# Fitting an antibody to a GIY-YIG nuclease family protein

The surface this antibody Fv covers has hydrophobic strand residues at its center, charged loops to one side and a helix to the other. It belongs to a GIY-YIG nuclease family protein from a Bacteroidia bacterium. None of these binders has been made or tested, and all structures and binding effects are predictions.

Target sequence: MGWLYILYSKKADRFYIGSTAYPVEQRLRKHLTNHRGYTSRFKDWVIAYKELYGTYNEARKREMELKRSKDR

Starting design: VH: QVQLQESGPGLVAPSQSLSITCTVSGFSLTDYTVNWVRQPPGKGLEWLGMIYPDGDTDYNSALKSRLSISKDNSKSQVFLKMNSLHTDDTARYYCARSRRLVMDYWGQGTTLTVSS VL: DIVLTQSPASLSASVGETVTITCRASGNLLIFLAWYQQKQGKSPQLLVYYISRLADGVPSRFSGSGSGTQYSLKINSLQPEDFGSYYCQHTLSDPVTFGGGTKLEIK

A model of the two together, with the target as the first chain:
Amino acid sequence: MGWLYILYSKKADRFYIGSTAYPVEQRLRKHLTNHRGYTSRFKDWVIAYKELYGTYNEARKREMELKRSKDR
Amino acid sequence: QVQLQESGPGLVAPSQSLSITCTVSGFSLTDYTVNWVRQPPGKGLEWLGMIYPDGDTDYNSALKSRLSISKDNSKSQVFLKMNSLHTDDTARYYCARSRRLVMDYWGQGTTLTVSS
Amino acid sequence: DIVLTQSPASLSASVGETVTITCRASGNLLIFLAWYQQKQGKSPQLLVYYISRLADGVPSRFSGSGSGTQYSLKINSLQPEDFGSYYCQHTLSDPVTFGGGTKLEIK
Repeated sequence: MGWLYILYSKKADRFYIGSTAYPVEQRLRKHLTNHRGYTSRFKDWVIAYKELYGTYNEARKREMELKRSKDR
Repeated sequence: QVQLQESGPGLVAPSQSLSITCTVSGFSLTDYTVNWVRQPPGKGLEWLGMIYPDGDTDYNSALKSRLSISKDNSKSQVFLKMNSLHTDDTARYYCARSRRLVMDYWGQGTTLTVSS
Repeated sequence: DIVLTQSPASLSASVGETVTITCRASGNLLIFLAWYQQKQGKSPQLLVYYISRLADGVPSRFSGSGSGTQYSLKINSLQPEDFGSYYCQHTLSDPVTFGGGTKLEIK
């Protein structure tokens, strides 16, 4: 089982895309306590979207597809 | 009452630079993202870039080398600068407020003509 | 980049008819699609966000739907004030991308 999830910060008006094998609420707590990386800049992240996949690798593949659609 | 209003030079020669100001009221620039969108005559909408509440920016990658977006929160103004203008940059330029990337209020737009 | 392809490019219809405008995406948009209306000579206005949620003040004759790569805006019982252009927009990926537009004209 794996989750694709999207977090939103109202303070930043920003989205963050991730995947996890754990409950998304548990993963969110790690984002809120992490002192490194993009999500550590803000403490008001909430779950905006989540989608269950049969495996973590399926969810991760989906995450990578969404991130590859970003223009550089 | 939420309002956005663009002001710019109207007519500019090729190779020169554009500066357009978006003046906002009814909301704080520290709470909302502001986007720039243009529309060439008879054509569709093209997103140019945006400036987040914290001042970070994102740009349309095709135009990024020529664009700069900045703001003055205390004056409630957002600025669009574009260098090396071409005739293809002729368009109506809008600023639009957004949250969660949904643009709920737009200015009236200002027309830029790039012509010799 | 996500490419949004709208169809039809233009549409003629009579007052009272029901019309549907489509937006096809080159990738799955999840829930991050919006629709804007632009009346002739005016600024765009938000109609629908997150596929199917109506913006404040938008009449219930407008509805959005879709999933994956195919999305639609439906206008029931077309009114005179509904003429203009309609744009879909992807709101998650950078760059923000608009569809090419659909011009709705009175027959």

Residues are numbered sequentially along each chain, without an antibody numbering scheme. Binder residues are marked VH or VL.

At the start, VH D54 and D56 form salt bridges with target R14, VH R100 lies against target Y8 and F15, and VL L30, I31 and F32 together cover target I6, F15, Y49 and L66. Each candidate is built on the current lead, the best design so far, and compared with it.

## VL I31→F

What does VL I31→F, in CDR-L1, do to the starting design? It is predicted to stabilize the complex, and this candidate becomes the current lead.

Both side chains rest against Y49 on a target strand. Since the partner is unchanged, the benefit probably comes from fit: a flat aromatic ring can offer tyrosine a broader face than branched isoleucine can.

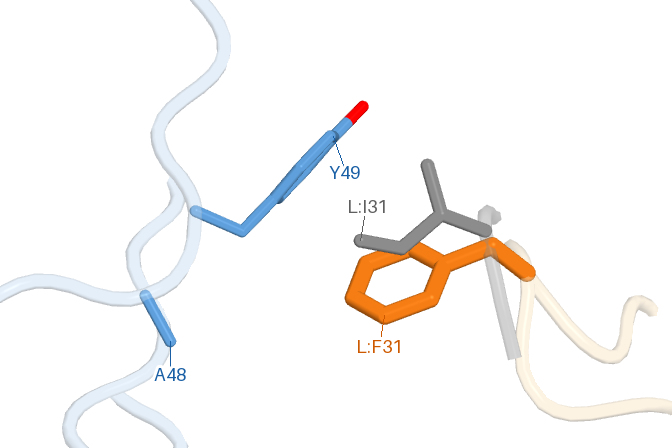
VL I31→F, with the old side chain in gray, the new one in orange, and target A48 and Y49 in blue. The close-ups each come from a single predicted structure, whose polar contacts are dashed; the description keeps to bonds found in a majority of the models.

## VH P53→R, L101→E, D104→Y and VL R53→N

How do VH P53→R, L101→E and D104→Y fare with VL R53→N? The candidate ranks about level with the current lead, which stays.

In CDR-H2, VH P53 touches target A12 and D13. Arginine lies against target K11 and D13 and hydrogen-bonds to the backbone of K10 and K11. In CDR-H3, VH E101 keeps leucine's contact with target F15 and adds a salt bridge to R68. The other two positions make no steady target contact before or after. Elsewhere, VH D56 pairs with target K70, while VL L92 leaves target I17. The added polar bonds may only repay the cost of taking charged groups out of water.

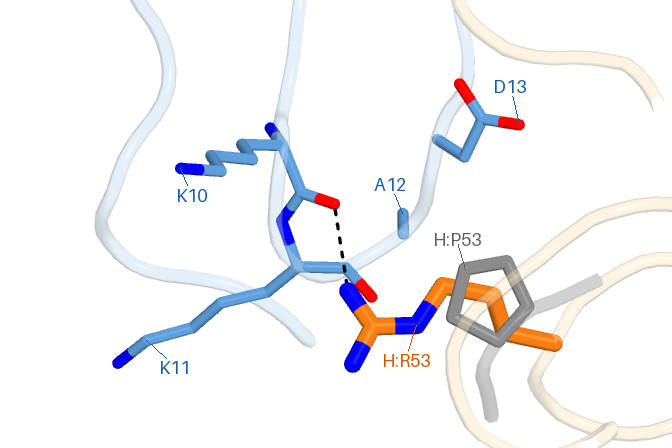
VH P53→R beside target K10, K11, A12 and D13.

## VH L101→N and VL L30→V

What follows from replacing two leucines, through VH L101→N and VL L30→V? Predicted affinity increases, and both substitutions are carried forward.

VH N101 still meets target F15, and the shorter VL V30 in CDR-L1 still reaches target I6, Y49 and L66. VL F31 gains contact with target F15, although contacts with target A12, R14 and I17 lapse elsewhere. Smaller side chains may let the loops settle differently, but neither substitution can be credited alone.

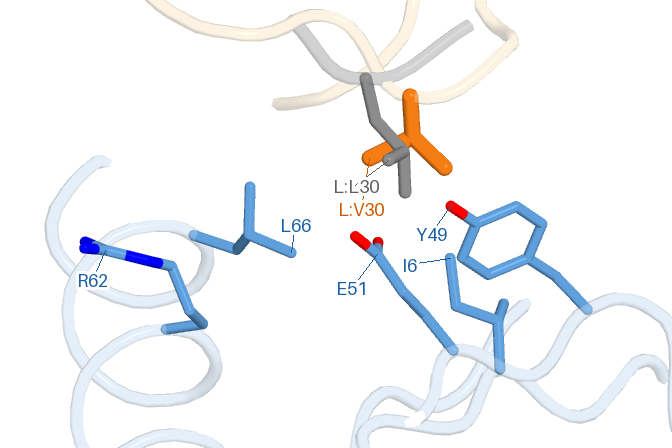
VL L30→V among target I6, Y49, E51, R62 and L66.

## VL S93→H

Does VL S93→H, in CDR-L3, change the prediction? Hardly at all, so the current lead keeps serine.

Serine hydrogen-bonds to target S69 and rests against K70 on the helix, whereas histidine only grazes target L66 and S69. This suggests that the serine's hydrogen bond contributes little overall.

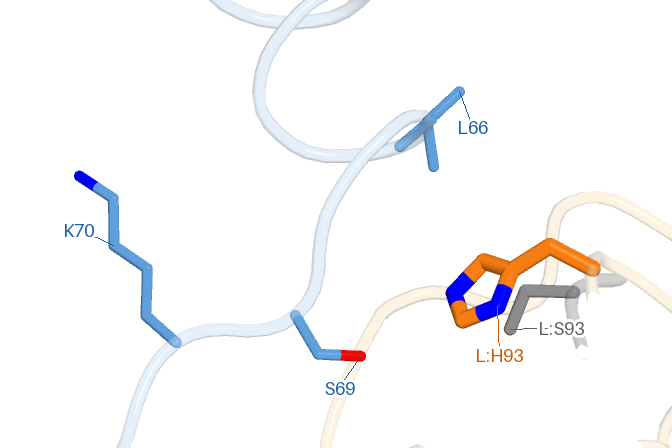
VL S93→H near target L66, S69 and K70.

## VH D58→F and R99→Q

What happens when VH D58→F and R99→Q remove charges from CDR-H2 and CDR-H3? The candidate is predicted to bind more weakly and is set aside.

VH D58 forms a salt bridge with target R72, while phenylalanine finds no lasting partner. VH Q99 removes a positive charge near target K10 but only skims that surface. VH N101 also loses target F15, and VL V30 loses target L66. These losses plausibly outweigh any relief from repulsion.

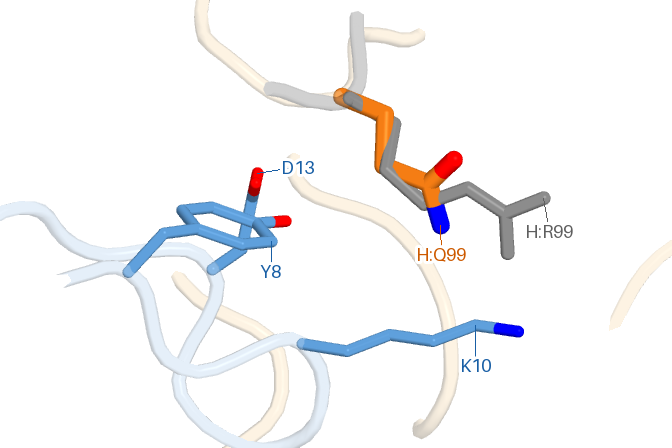
VH R99→Q with target Y8, K10 and D13.

## VH D58→Y, R100→L and VL F31→N, F32→Y

Where do VH D58→Y and R100→L, with VL F31→N and F32→Y, leave the design? It comes out far behind in the prediction, and the current lead stands.

The candidate cannot be placed reliably on the target, so its contacts are unknown. In the current lead, VH D58 pairs with target R72, VH R100 in CDR-H3 covers target Y8 and F15, and the two VL phenylalanines cover target I6, F15 and Y49. Disturbing so much of the hydrophobic center at once is a likely cause.

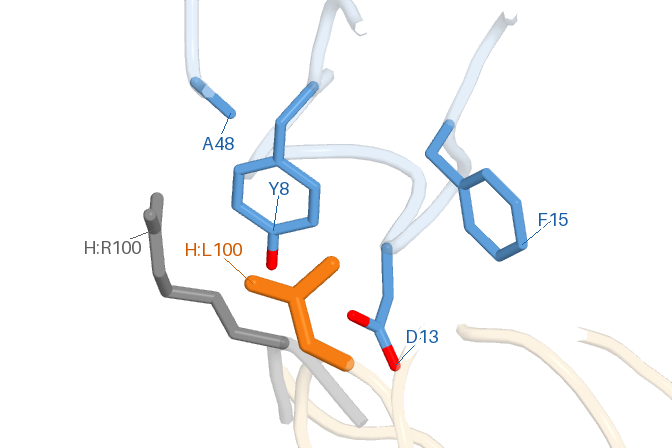
VH R100→L with target Y8, D13, F15 and A48.

## VL F31→Y and S93→Y

How does a pair of tyrosines, VL F31→Y and S93→Y, compare? This candidate ranks lower and is dropped.

VL Y31 keeps target Y49 and hydrogen-bonds to the backbone of A48, but gives up F15. VL Y93 trades serine's contacts with target S69 and K70 for L66. The large ring may fit poorly beside the helix, though the two effects are not separated here.

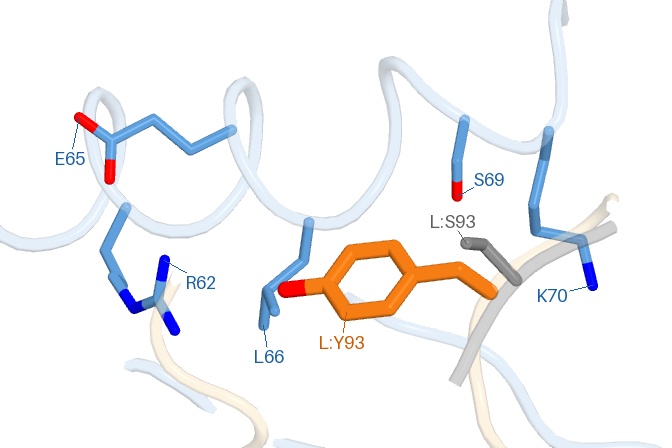
VL S93→Y alongside target R62, E65, L66, S69 and K70.

## VH R100→Y and VL F31→I, Y50→S, L92→D

What is the effect of VH R100→Y together with VL F31→I, Y50→S and L92→D? Predicted affinity decreases sharply, and none is kept.

VH Y100 preserves the backbone hydrogen bond to target D13 and the contact with Y8, but loses F15. VL I31 meets target I6 instead of F15 and Y49. In CDR-L2, VL S50 lacks tyrosine's faint touch on target F15, and VH N101 loses that ring too. In CDR-L3, VL D92 replaces leucine's glancing contacts with a backbone hydrogen bond to target S69. The recurring withdrawal from target F15 suggests that uncovering it is costly.

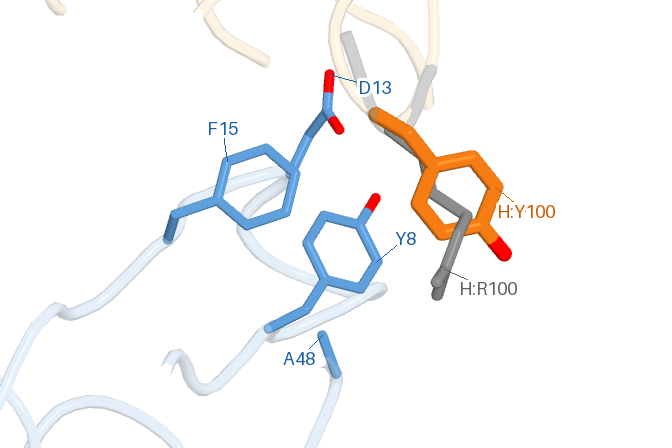
VH R100→Y near target Y8, D13, F15 and A48.

## VL R53→N, S93→V, D94→E and V96→W

What comes of combining VL R53→N, S93→V, D94→E and V96→W? The candidate is predicted to bind more tightly, and all four enter the current lead.

In CDR-L3, VL V93 sits against target S69 and K70 without serine's hydrogen bond. VL D94 only brushes target S69, but glutamate, one carbon longer, reaches a salt bridge with K70. VL positions 53 and 96 have no steady target contact in either form. Elsewhere, VH R99 no longer sits close to target K10, and VL F31 loses target F15. The salt bridge is an appealing explanation, but the gain belongs to the group.

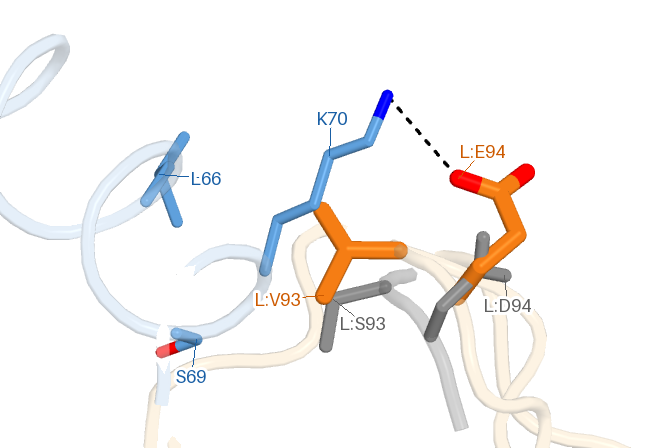
VL S93→V and D94→E beside target L66, S69 and K70.

## VH R99→Y

Does VH R99→Y, in CDR-H3, matter on its own? The ranking is essentially unchanged, and arginine stays.

Arginine skims target Y8 and D13, and tyrosine touches these and K10 just as lightly. The position appears peripheral in the current lead.

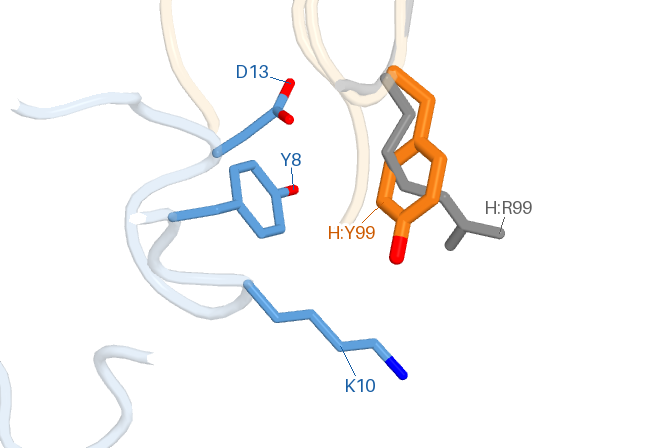
VH R99→Y with target Y8, K10 and D13.

## VH P53→L and VL F31→Y

What if VH P53→L accompanies VL F31→Y? Predicted affinity stays about the same, so neither is adopted.

Leucine meets target D13 as proline does, and tyrosine meets target Y49 as phenylalanine does. Tyrosine thus seems tolerable at VL 31. That casts suspicion on VL S93→Y in the earlier tyrosine pair, although the surrounding sequence differs.

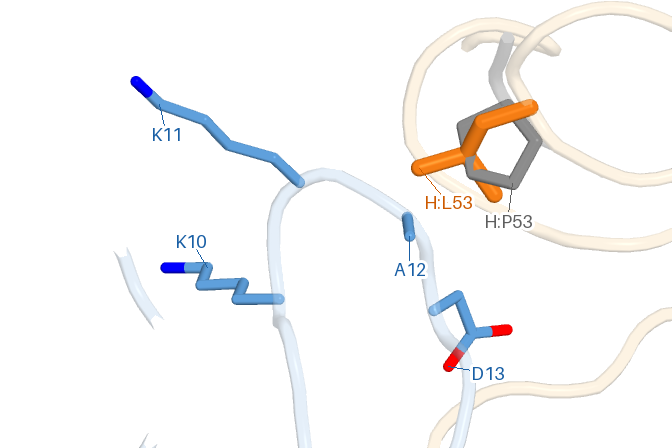
VH P53→L next to target K10, K11, A12 and D13.

## VH D56→E

How does lengthening an acid in CDR-H2, VH D56→E, play out? The candidate roughly ties with the current lead, which keeps aspartate.

Aspartate forms salt bridges with target R14 and R41, while glutamate makes only marginal contact with them. Nearby VH D54 pairs with the same arginines, which may explain why the loss costs so little.

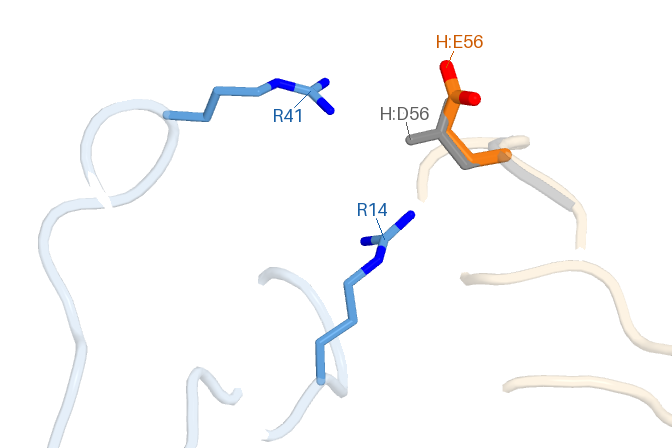
VH D56→E with target R14 and R41.

## VH P53→W

What does VH P53→W do in CDR-H2? It is predicted to destabilize the complex, and proline remains.

Proline rests on target D13, whereas tryptophan lies against A12 and hydrogen-bonds to its backbone. Meanwhile, VH T33 loses its hydrogen bond to target D13, and VH D54 and D56 lose their salt bridges to target R41. The rigid double ring probably displaces its neighbors in a way that flexible leucine or arginine need not.

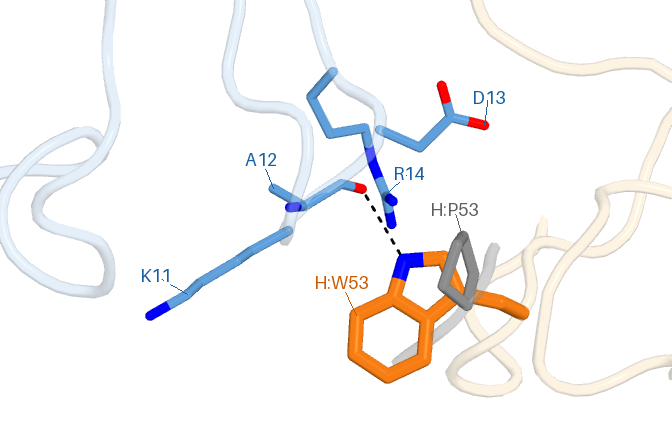
VH P53→W beside target K11, A12, D13 and R14.

## VH R99→H and VL V30→P

Where does VH R99→H with VL V30→P rank? It ranks lower than the current lead and is not kept.

Histidine, like arginine, only grazes target Y8 and D13. VL P30 keeps target I6 and Y49 but loses L66, and gains elsewhere with target R14, F15 and R62 do not compensate. Proline, which also constrains the CDR-L1 backbone, is the likelier cause, though it is not tried alone.

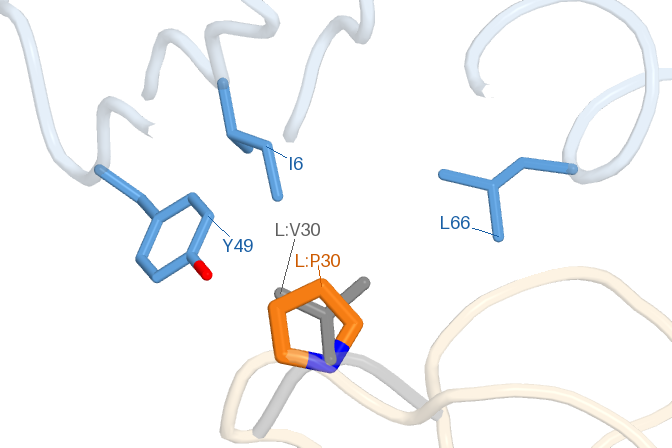
VL V30→P with target I6, Y49 and L66.

## VH P53→R, N101→E and VL F31→I, V93→S

How do VH P53→R and N101→E combine with the reversions VL F31→I and V93→S? The candidate is predicted to bind much more weakly, leaving the current lead in place.

VH R53 keeps target D13 and adds K11 and a hydrogen bond to the K10 backbone. VL I31 still meets target Y49, while VL S93 keeps target S69 but loses K70. VH E101 stays on target F15 and forms a salt bridge with K70, as VL E94 loses its own. VH R99 again approaches the like charge of target K10. Competition for target K70 and removal of the aromatic ring at VL 31 may both contribute.

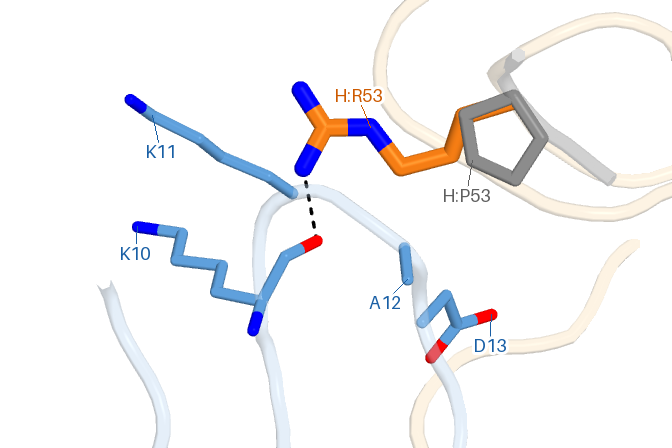
VH P53→R with target K10, K11, A12 and D13.

## The resulting design

The best design carries VH L101→N and VL L30→V, I31→F, R53→N, S93→V, D94→E and V96→W. It ranks far higher than the start, and its interface is predicted with confidence.

Final design: VH: QVQLQESGPGLVAPSQSLSITCTVSGFSLTDYTVNWVRQPPGKGLEWLGMIYPDGDTDYNSALKSRLSISKDNSKSQVFLKMNSLHTDDTARYYCARSRRNVMDYWGQGTTLTVSS VL: DIVLTQSPASLSASVGETVTITCRASGNLVFFLAWYQQKQGKSPQLLVYYISNLADGVPSRFSGSGSGTQYSLKINSLQPEDFGSYYCQHTLVEPWTFGGGTKLEIK

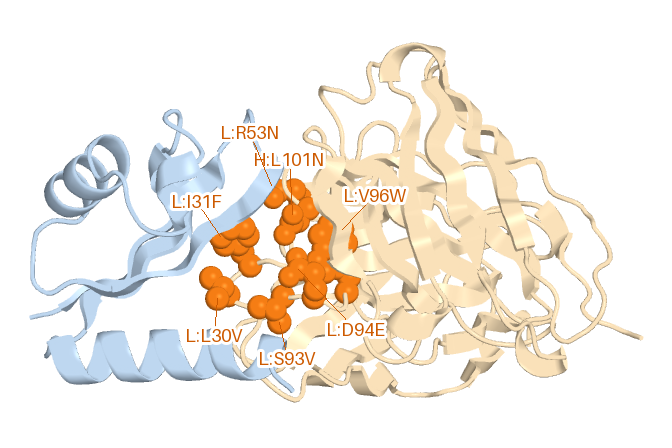
The whole final complex, with the target in pale blue, the binder in pale orange and side chains that differ from the start as orange spheres.

## What this target wants from a binder

The predictions favor keeping the hydrophobic center covered. The clearest preference is phenylalanine over isoleucine at VL 31, against target Y49, with tyrosine apparently tolerated. Around it, the best design places a compact valine at VL 30 against target I6, Y49 and L66, and covers target F15 with VL F32, VH R100 and VH N101.

At the edges, they favor complementary polar groups: acids at VH 54 and 56 facing target R14 and R41, and VH T33 hydrogen-bonded to target D13. Along the helix, VL V93 and E94 meet target K70, though their support comes from a combined change.

They disfavor tryptophan at VH 53 and combinations that replace VH R100 or D58, remove the ring at VL 31, or put proline at VL 30 or tyrosine at VL 93. A new hydrogen bond or salt bridge does not reliably raise predicted affinity, so weigh each against what the neighboring residues lose.